Designing a minibinder against the edge of YggL's sheet

An exposed beta strand poses an awkward chemical problem: a binder must replace the water along its backbone while accommodating the greasy, polar and charged side chains around it. The 50S ribosome-binding protein YggL from Butyricimonas offered such a site, flanked by a helix and loops.

The target sequence, possibly one domain of the protein: MRKRLRKKLHKGEFQELGFSFEAVIKENVDDNGFDAWMNELGKLLNQMGLNMIGSVYSGVCGGTITRQQGRVTLKEWELLSAWLREHAQIFDQVTVGKLEDLWRDD

The starting 92-residue minibinder: MFLRIDILKDDDGIYRLFVQDDNGRAVSFVSDDLDDVLEFLREVLEEIRKGKLLPNFYNKKFASKYPPHVFSVQPGVDLELLMKEIKKAFKQ

Modelled complex:
């Protein structure tokens, strides 16, 4: 596979590893409480040079954490997993996914 | 800075998009085709990356009986990954 095609398809040296999490927001948490939590996570991600696609639907918060054209490392995953569990006071449940290829066909 | 992206689909199959920054600036877009919505969103995000500001218009009339899918992204987000996640949220 040629280098240009590998870059376009995110394969080989262009593989992007990341992870997702999912959290059920407590019913008594208002927008201000959630926004404060999101801002703290955003500060940490900026310090680590990572990005996130955050989502909320029907009281469930999710996030996909990535590095543009690169990999979230195992050490970074471990740190963020610990942070998510330690800062989970606004959630009834937090599930942190494994490191995975974000562009996996299956 | 995070951008807030609200997308909902109503009973008539109409998609409504609302993009808002931390300064109360926003844009909206309406289409019956999700691909049109995503193309508009891509253009908005690309302009933000060039330093353009969203219009100074803030309309809280995004009232619907259907909850929106709300996405929060940093301006540096991978646009192709974002489009993939949005399409997954509306997958049939």
């Amino acid at each position: 596979m040629r280098k240009r095609l590998r870059k376009k398809l995110h394969k080989g040296e262009f593989q992007e590893l990341g992870f997702s999490f999912e959290a059920v927001i407590k019913e008594n948490v208002d927008d201000n409480g959630f926004d404060a939590w999101m801002n703290e996570l955003g500060k940490l991600l900026n310090q680590m040079g990572l990005n996130m696609i955050g989502s909320v639907y029907s009281g469930v918060c999710g996030g996909t954490i990535t590095r543009q054209q690169g990999r979230v490392t195992l050490k970074e995953w471990e740190l963020l997993s610990a942070w998510l569990r330690e800062h989970a006071q606004i959630f009834d449940q937090v599930t942190v996914g494994k490191l995975e290829d974000l562009w996996r066909d299956d | 800075m995070f951008l807030r992206i609200d997308i909902l689909k109503d009973d008539d199959g109409i998609y409504r998009l609302f993009v808002q920054d931390d300064n109360g600036r926003a844009v909206s877009f309406v289409s019956d085709d999700l691909d049109d919505v995503l193309e508009f969103l891509r253009e908005v995000l690309e302009e933000i990356r060039k330093g353009k500001l969203l219009p100074n218009f803030y309309n809280k009339k995004f009232a619907s009986k259907y909850p929106p899918h709300v996405f929060s992204v940093q301006p540096g987000v991978d646009l192709e990954l974002l489009m993939k996640e949005i399409k997954k949220a509306f997958k049939q």

All structures and outcomes here are computed predictions, untested by experiment.

Initially, binder Val70 and Ser72 paired through backbone hydrogen bonds with target Val56 and Gly54. Binder Phe2 rested against the target's helix, while the binder's second helix covered target Ile53 and Trp103. A script chose substitutions in the binder, and each variant was built on and compared with the best design so far, the incumbent.

The first variant, with glutamate in place of Pro67, came out far ahead in the prediction. The loop proline had simply leaned on target Tyr57. Glutamate kept that contact and hydrogen-bonded to both the backbone and side chain of target Ser58. Its carboxylate offers acceptors that a proline ring lacks, which probably explained the gain. This variant became the incumbent.

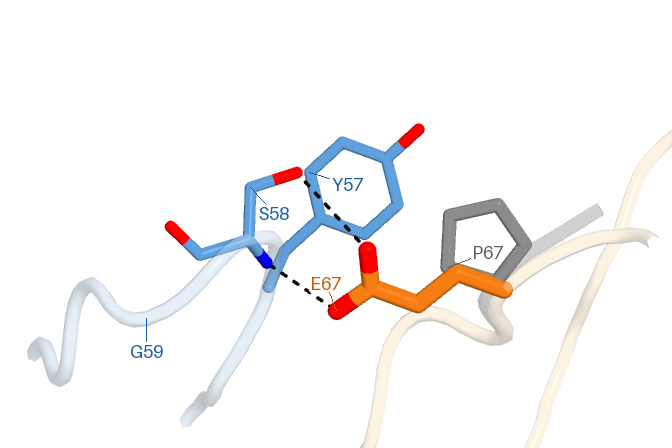
Glutamate (orange) in place of Pro67 (gray), with target Tyr57, Ser58 and Gly59 in blue. Dashes in these pictures mark polar contacts in a single prediction; the text counts only contacts that most of the models share.

Phenylalanine in place of Leu81 with methionine in place of Glu85 was strongly disfavored by the calculation. Both helix positions still touched target Ile53 and now reached Thr64, but binder Gln74 lost its packing against target Asn51. The added bulk may have shifted how the binder sat, though neither substitution could be blamed individually.

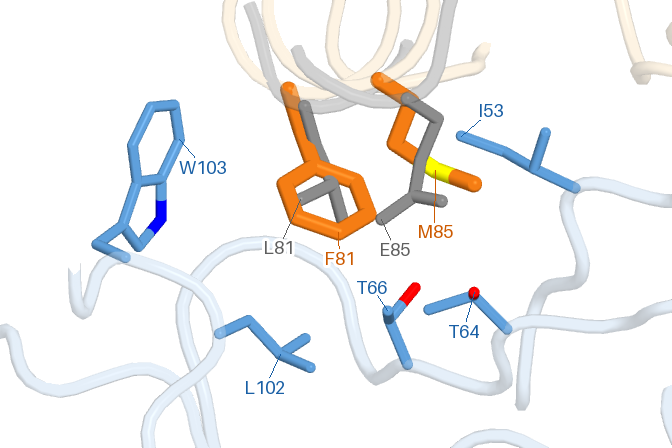
Phenylalanine in place of Leu81 and methionine in place of Glu85, with target Ile53, Thr64 and Trp103.

With phenylalanine in place of Ser72 and isoleucine in place of Leu79, predicted affinity was higher, and both were carried forward. Position 72 kept its backbone bond to target Gly54 and added a ring against target Phe34. Position 79 had no consistent target contact before or after, so aromatic packing was the likelier cause, although it was not tested separately.

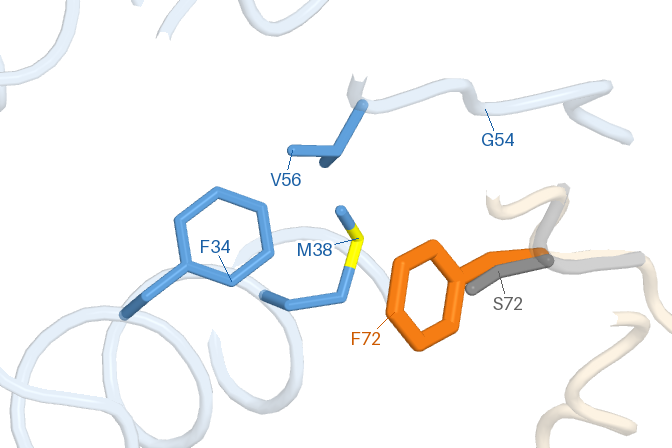
Phenylalanine in place of Ser72, with target Phe34, Met38, Gly54 and Val56.

Isoleucine in place of Phe71, together with phenylalanine in place of Leu81, fell far behind in the prediction. The ring at 71 had lain against target Ser55, whereas the shorter, branched isoleucine only grazed that strand. Phe81 reached target Thr64, but binder Gln74 lost its hydrogen bond to target Asn46, and binder Glu85 left target Ile53.

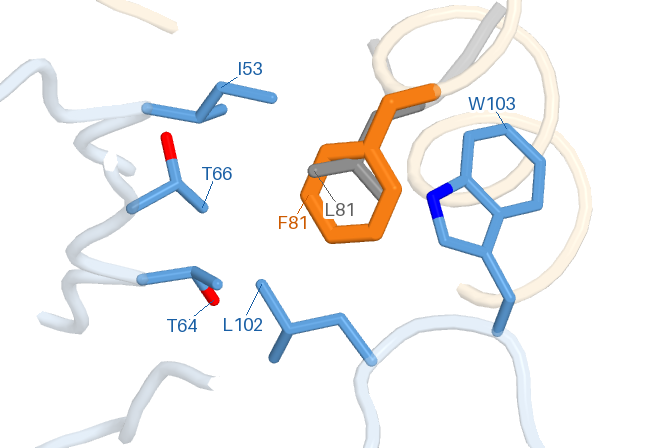
Phenylalanine in place of Leu81, with target Ile53, Thr64, Leu102 and Trp103.

The next variant combined histidine in place of Phe2, aspartate in place of Glu67, and lysines in place of Glu80 and Leu81. Its predicted affinity was much lower. His2 kept target Gly42 but lost Met38 and Met52, and Lys81 brought a charge to the hydrophobic surface of target Ile53 and Trp103. Either could have been costly. Asp67 preserved the hydrogen bonds to target Ser58, while Lys80 made no lasting contact. New salt bridges from binder Arg4 to target Asp31 and Asp35 did not compensate.

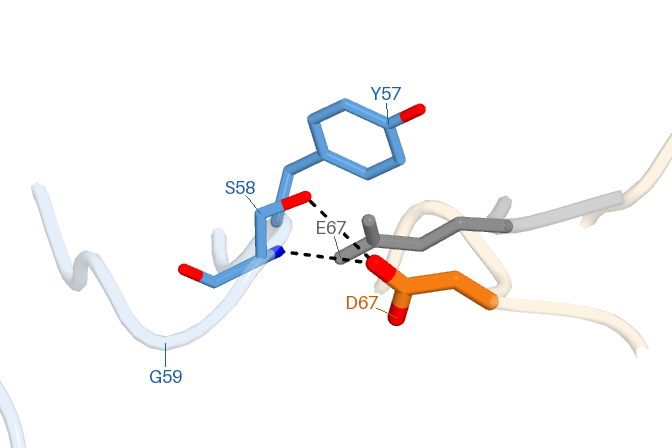
Aspartate in place of Glu67, with target Tyr57, Ser58 and Gly59.

Tryptophan in place of Glu67 and isoleucine in place of Gln74 were, as a pair, heavily disfavored by the calculation. Tryptophan merely brushed target Tyr57 and gave up Ser58. Isoleucine still touched target Asn51, but could not reproduce glutamine's hydrogen bonds to target Asn46 and the backbone of Leu50 and Met52. Losing polar anchors at both ends of the binder's strand plausibly accounted for the drop.

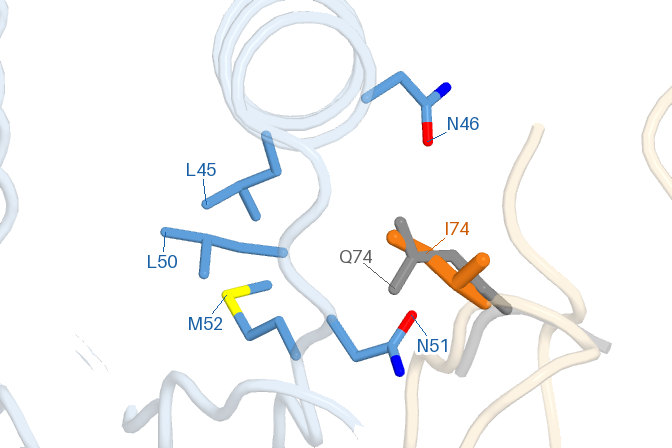
Isoleucine in place of Gln74, with target Asn46, Leu50, Asn51 and Met52.

Isoleucine in place of Pro68, on its own, came out far behind in the prediction. Neither residue made much contact with the target, yet neighboring binder Glu67 lost its packing and hydrogen bonds with target Ser58. Proline restricts the backbone, and here it may have held the loop where the glutamate could reach its partner.

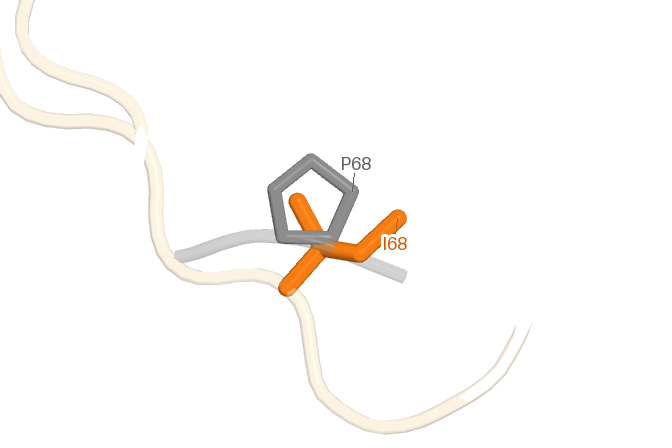
Isoleucine in place of Pro68, with no target residue near enough to draw.

Arginine in place of Lys84 left predicted affinity essentially unchanged, and the incumbent stayed. Both side chains donated a hydrogen bond to the backbone of target Leu102, so the larger guanidinium group apparently added nothing in this setting.

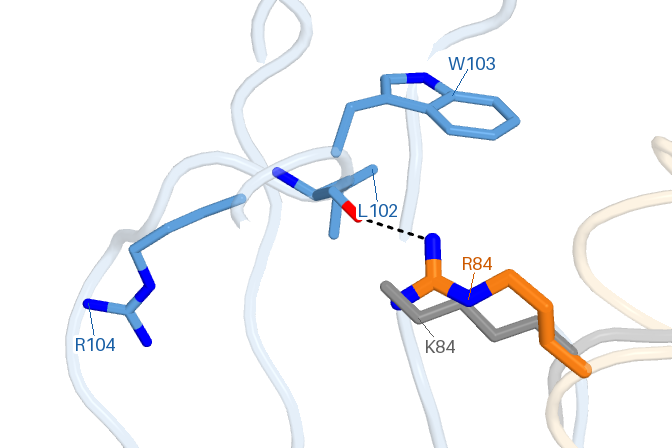
Arginine in place of Lys84, with target Leu102, Trp103 and Arg104.

Leucine in place of Val70, isoleucine in place of Gln74, tryptophan in place of Val77 and histidine in place of Glu80 together gave much lower predicted affinity. Leu70 added packing against target Val56, and His80 against Trp103. However, Ile74 lost the hydrogen bond to target Asn46, despite pairing with the Met52 backbone. Positions 77 and 81 both came away from target Ile53, and binder Phe2 from target Met52, suggesting a broadly disturbed fit.

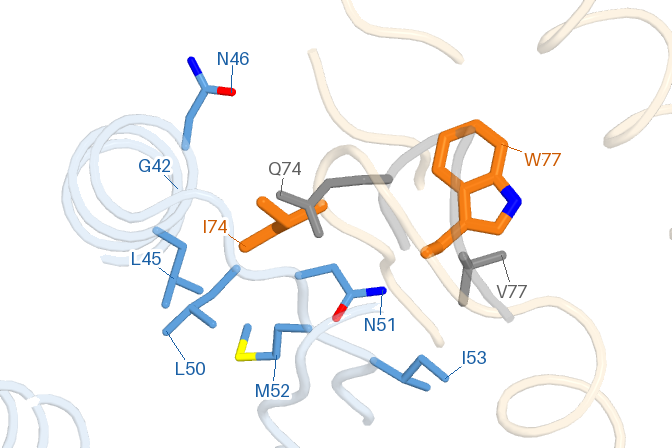
Isoleucine in place of Gln74 and tryptophan in place of Val77, with target Asn46, Asn51, Met52 and Ile53.

A variant with tyrosine in place of Phe71 and glutamate in place of Phe72 was disfavored by the calculation. Tyrosine lay against target Ser55 much as before. Glutamate kept the backbone pairing but traded contact with target Phe34 for a position near the like-charged Asp35, which seemed the likelier liability. Binder Gln74 also lost its bond to target Asn46, while binder Glu85 gained one to Thr64.

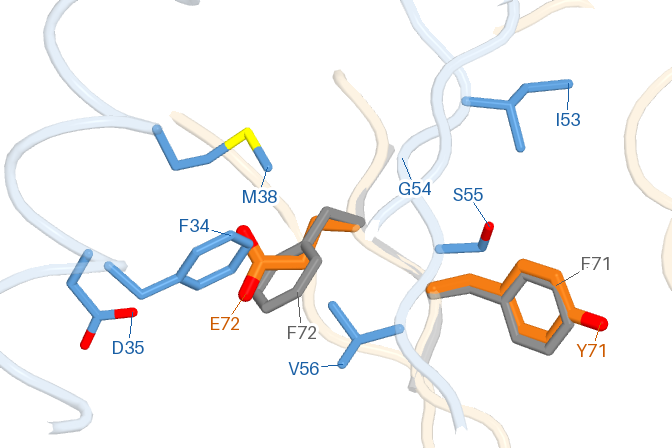
Tyrosine in place of Phe71 and glutamate in place of Phe72, with target Phe34, Asp35 and Ser55.

With glycine in place of Ala26 and lysine in place of Glu67, predicted affinity was lower. Lysine stayed against target Tyr57, but its ammonium group cannot accept hydrogen bonds, and those to target Ser58 disappeared. Position 26 had no persistent target contact either way, although glycine might have loosened the binder's own sheet.

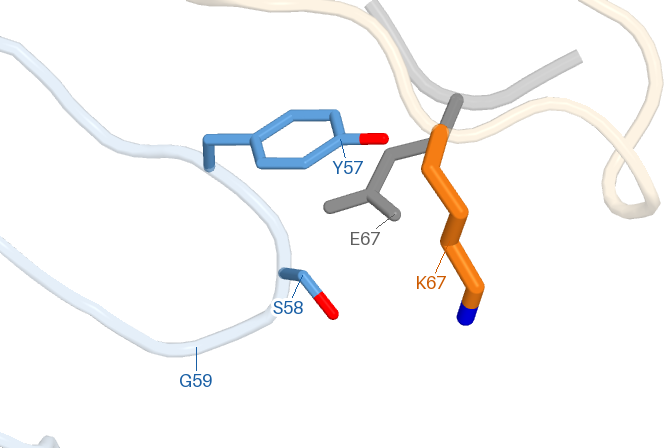
Lysine in place of Glu67, with target Tyr57, Ser58 and Gly59.

Another variant combined glutamine in place of Tyr66, aspartate in place of Glu80, arginine in place of Lys84 and lysine in place of Glu85. It came out ahead in the prediction and became the incumbent. Asp80 settled against target Trp103. Arg84 exchanged the bond to target Leu102 for bonds to the backbone of Trp103 and Arg104, lay against Trp103 and formed a salt bridge with Asp105. Lys85 kept target Ile53 and hydrogen-bonded to Thr64. Position 66 stayed off the target, and binder Glu67 lost packing against Ser58 but kept its hydrogen bonds. Since arginine alone had been neutral, the gain presumably required at least one of its companions.

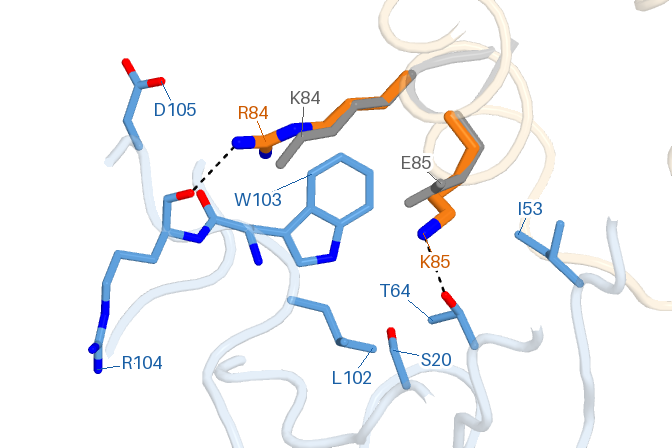
Arginine in place of Lys84 and lysine in place of Glu85, with target Thr64, Trp103, Arg104 and Asp105.

Methionine in place of Phe71 came out behind in the prediction. Both side chains rested on target Ser55, so the contacts did not explain the difference. A flat, rigid ring may cover that surface, or support the binder's fold, better than a flexible chain.

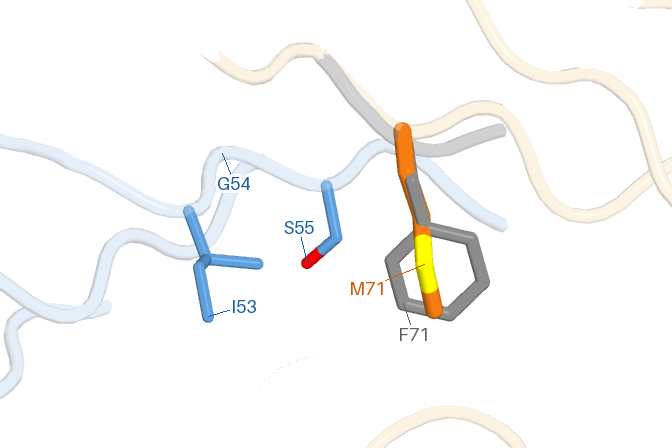
Methionine in place of Phe71, with target Ile53, Gly54 and Ser55.

Lysine in place of Arg84 came out level in the prediction, so arginine was retained. Lysine kept the salt bridge to target Asp105 and the bond to the Arg104 backbone, while switching from target Trp103 to Leu102. Again, either long, positive side chain seemed to serve.

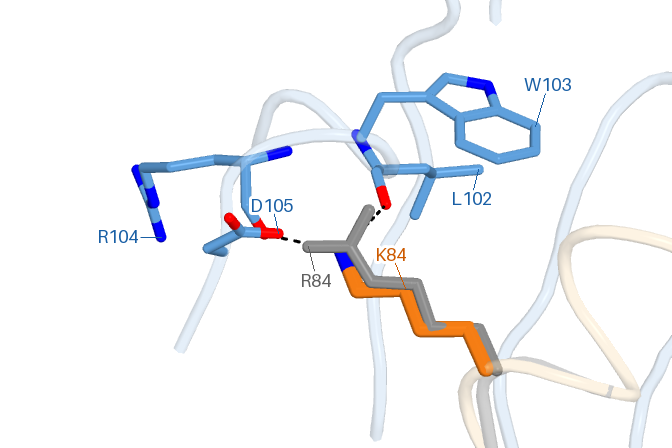
Lysine in place of Arg84, with target Leu102, Trp103, Arg104 and Asp105.

Valine in place of Leu82 was neither favored nor disfavored by the calculation, and the incumbent stood. The smaller side chain still reached target Ile53. A new backbone bond from binder Gln74 to target Met52, and contact between binder Val77 and target Asn51, brought no evident benefit.

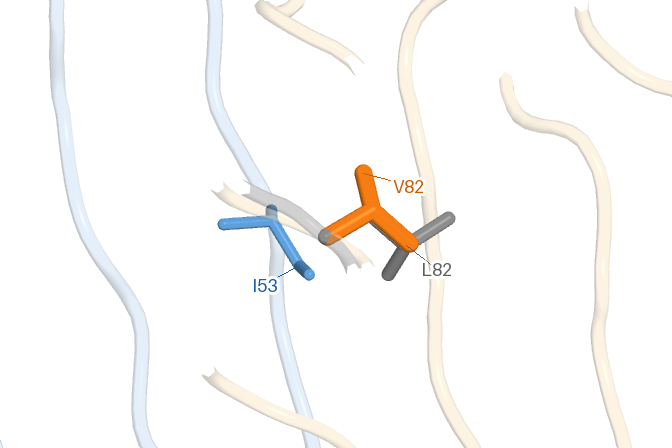
Valine in place of Leu82, with target Ile53.

For histidine in place of Glu67, predicted affinity was lower. The imidazole touched target Tyr57 and Ser58 but made none of glutamate's hydrogen bonds. As a lone substitution, it supported the inference that those bonds mattered more than simply filling the space.

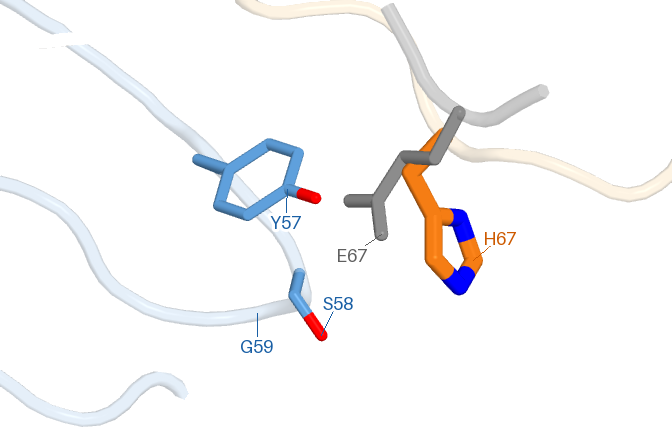
Histidine in place of Glu67, with target Tyr57, Ser58 and Gly59.

Serine in place of Phe71 with methionine in place of Leu81 landed far behind in the prediction. Serine scarcely reached target Ser55, and binder His69 lost target Tyr57, although binder Phe72 gained Val56. Methionine kept target Ile53 and Trp103 and added Leu102. Removal of the ring was the more obvious suspect, but the two effects were not separated.

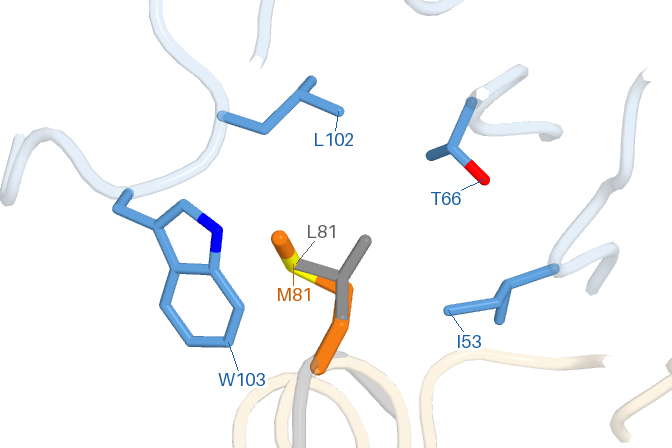
Methionine in place of Leu81, with target Ile53, Thr66, Leu102 and Trp103.

The best design overall was the twelfth variant, which had accumulated Gln66, Glu67, Phe72, Ile79, Asp80, Arg84 and Lys85. It came out far ahead of the start in the prediction, with a confidently modelled interface.

Its sequence: MFLRIDILKDDDGIYRLFVQDDNGRAVSFVSDDLDDVLEFLREVLEEIRKGKLLPNFYNKKFASKQEPHVFFVQPGVDIDLLMRKIKKAFKQ

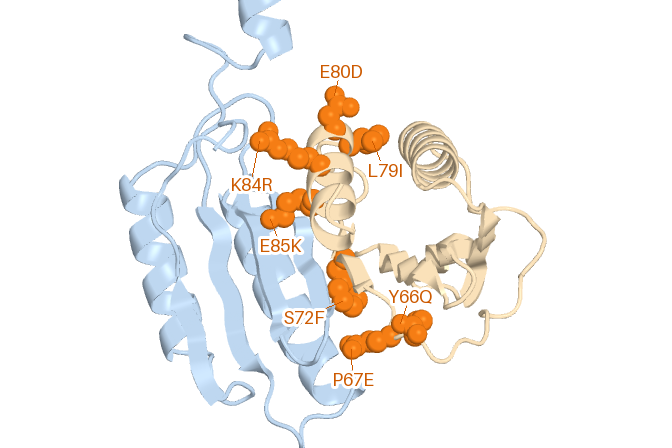
The final complex, with the target pale blue, the binder pale orange and side chains that differ from the start as orange spheres.

For this target, the predictions favored a binder strand paired through positions 70 and 72 with target Val56 and Gly54, and secured by polar groups at both ends. The clearest preference was for glutamate at 67, bonding to target Ser58, with proline beside it at 68. Glutamine at 74, facing target Asn46, appeared useful too, though it was only replaced in combinations. The favored designs had phenylalanine at 71 over target Ser55, at 72 against Phe34, and at 2 against Met38 and Met52. Along the binder's helix, they had leucine at 81 between target Ile53 and Trp103, leucine or valine at 82, either arginine or lysine at 84 near target Asp105, and lysine at 85 near Thr64. The calculations argued against losing the acceptor at 67, the proline at 68 or the ring at 71 and, less directly, against an acid at 72 or extra bulk or charge at 81.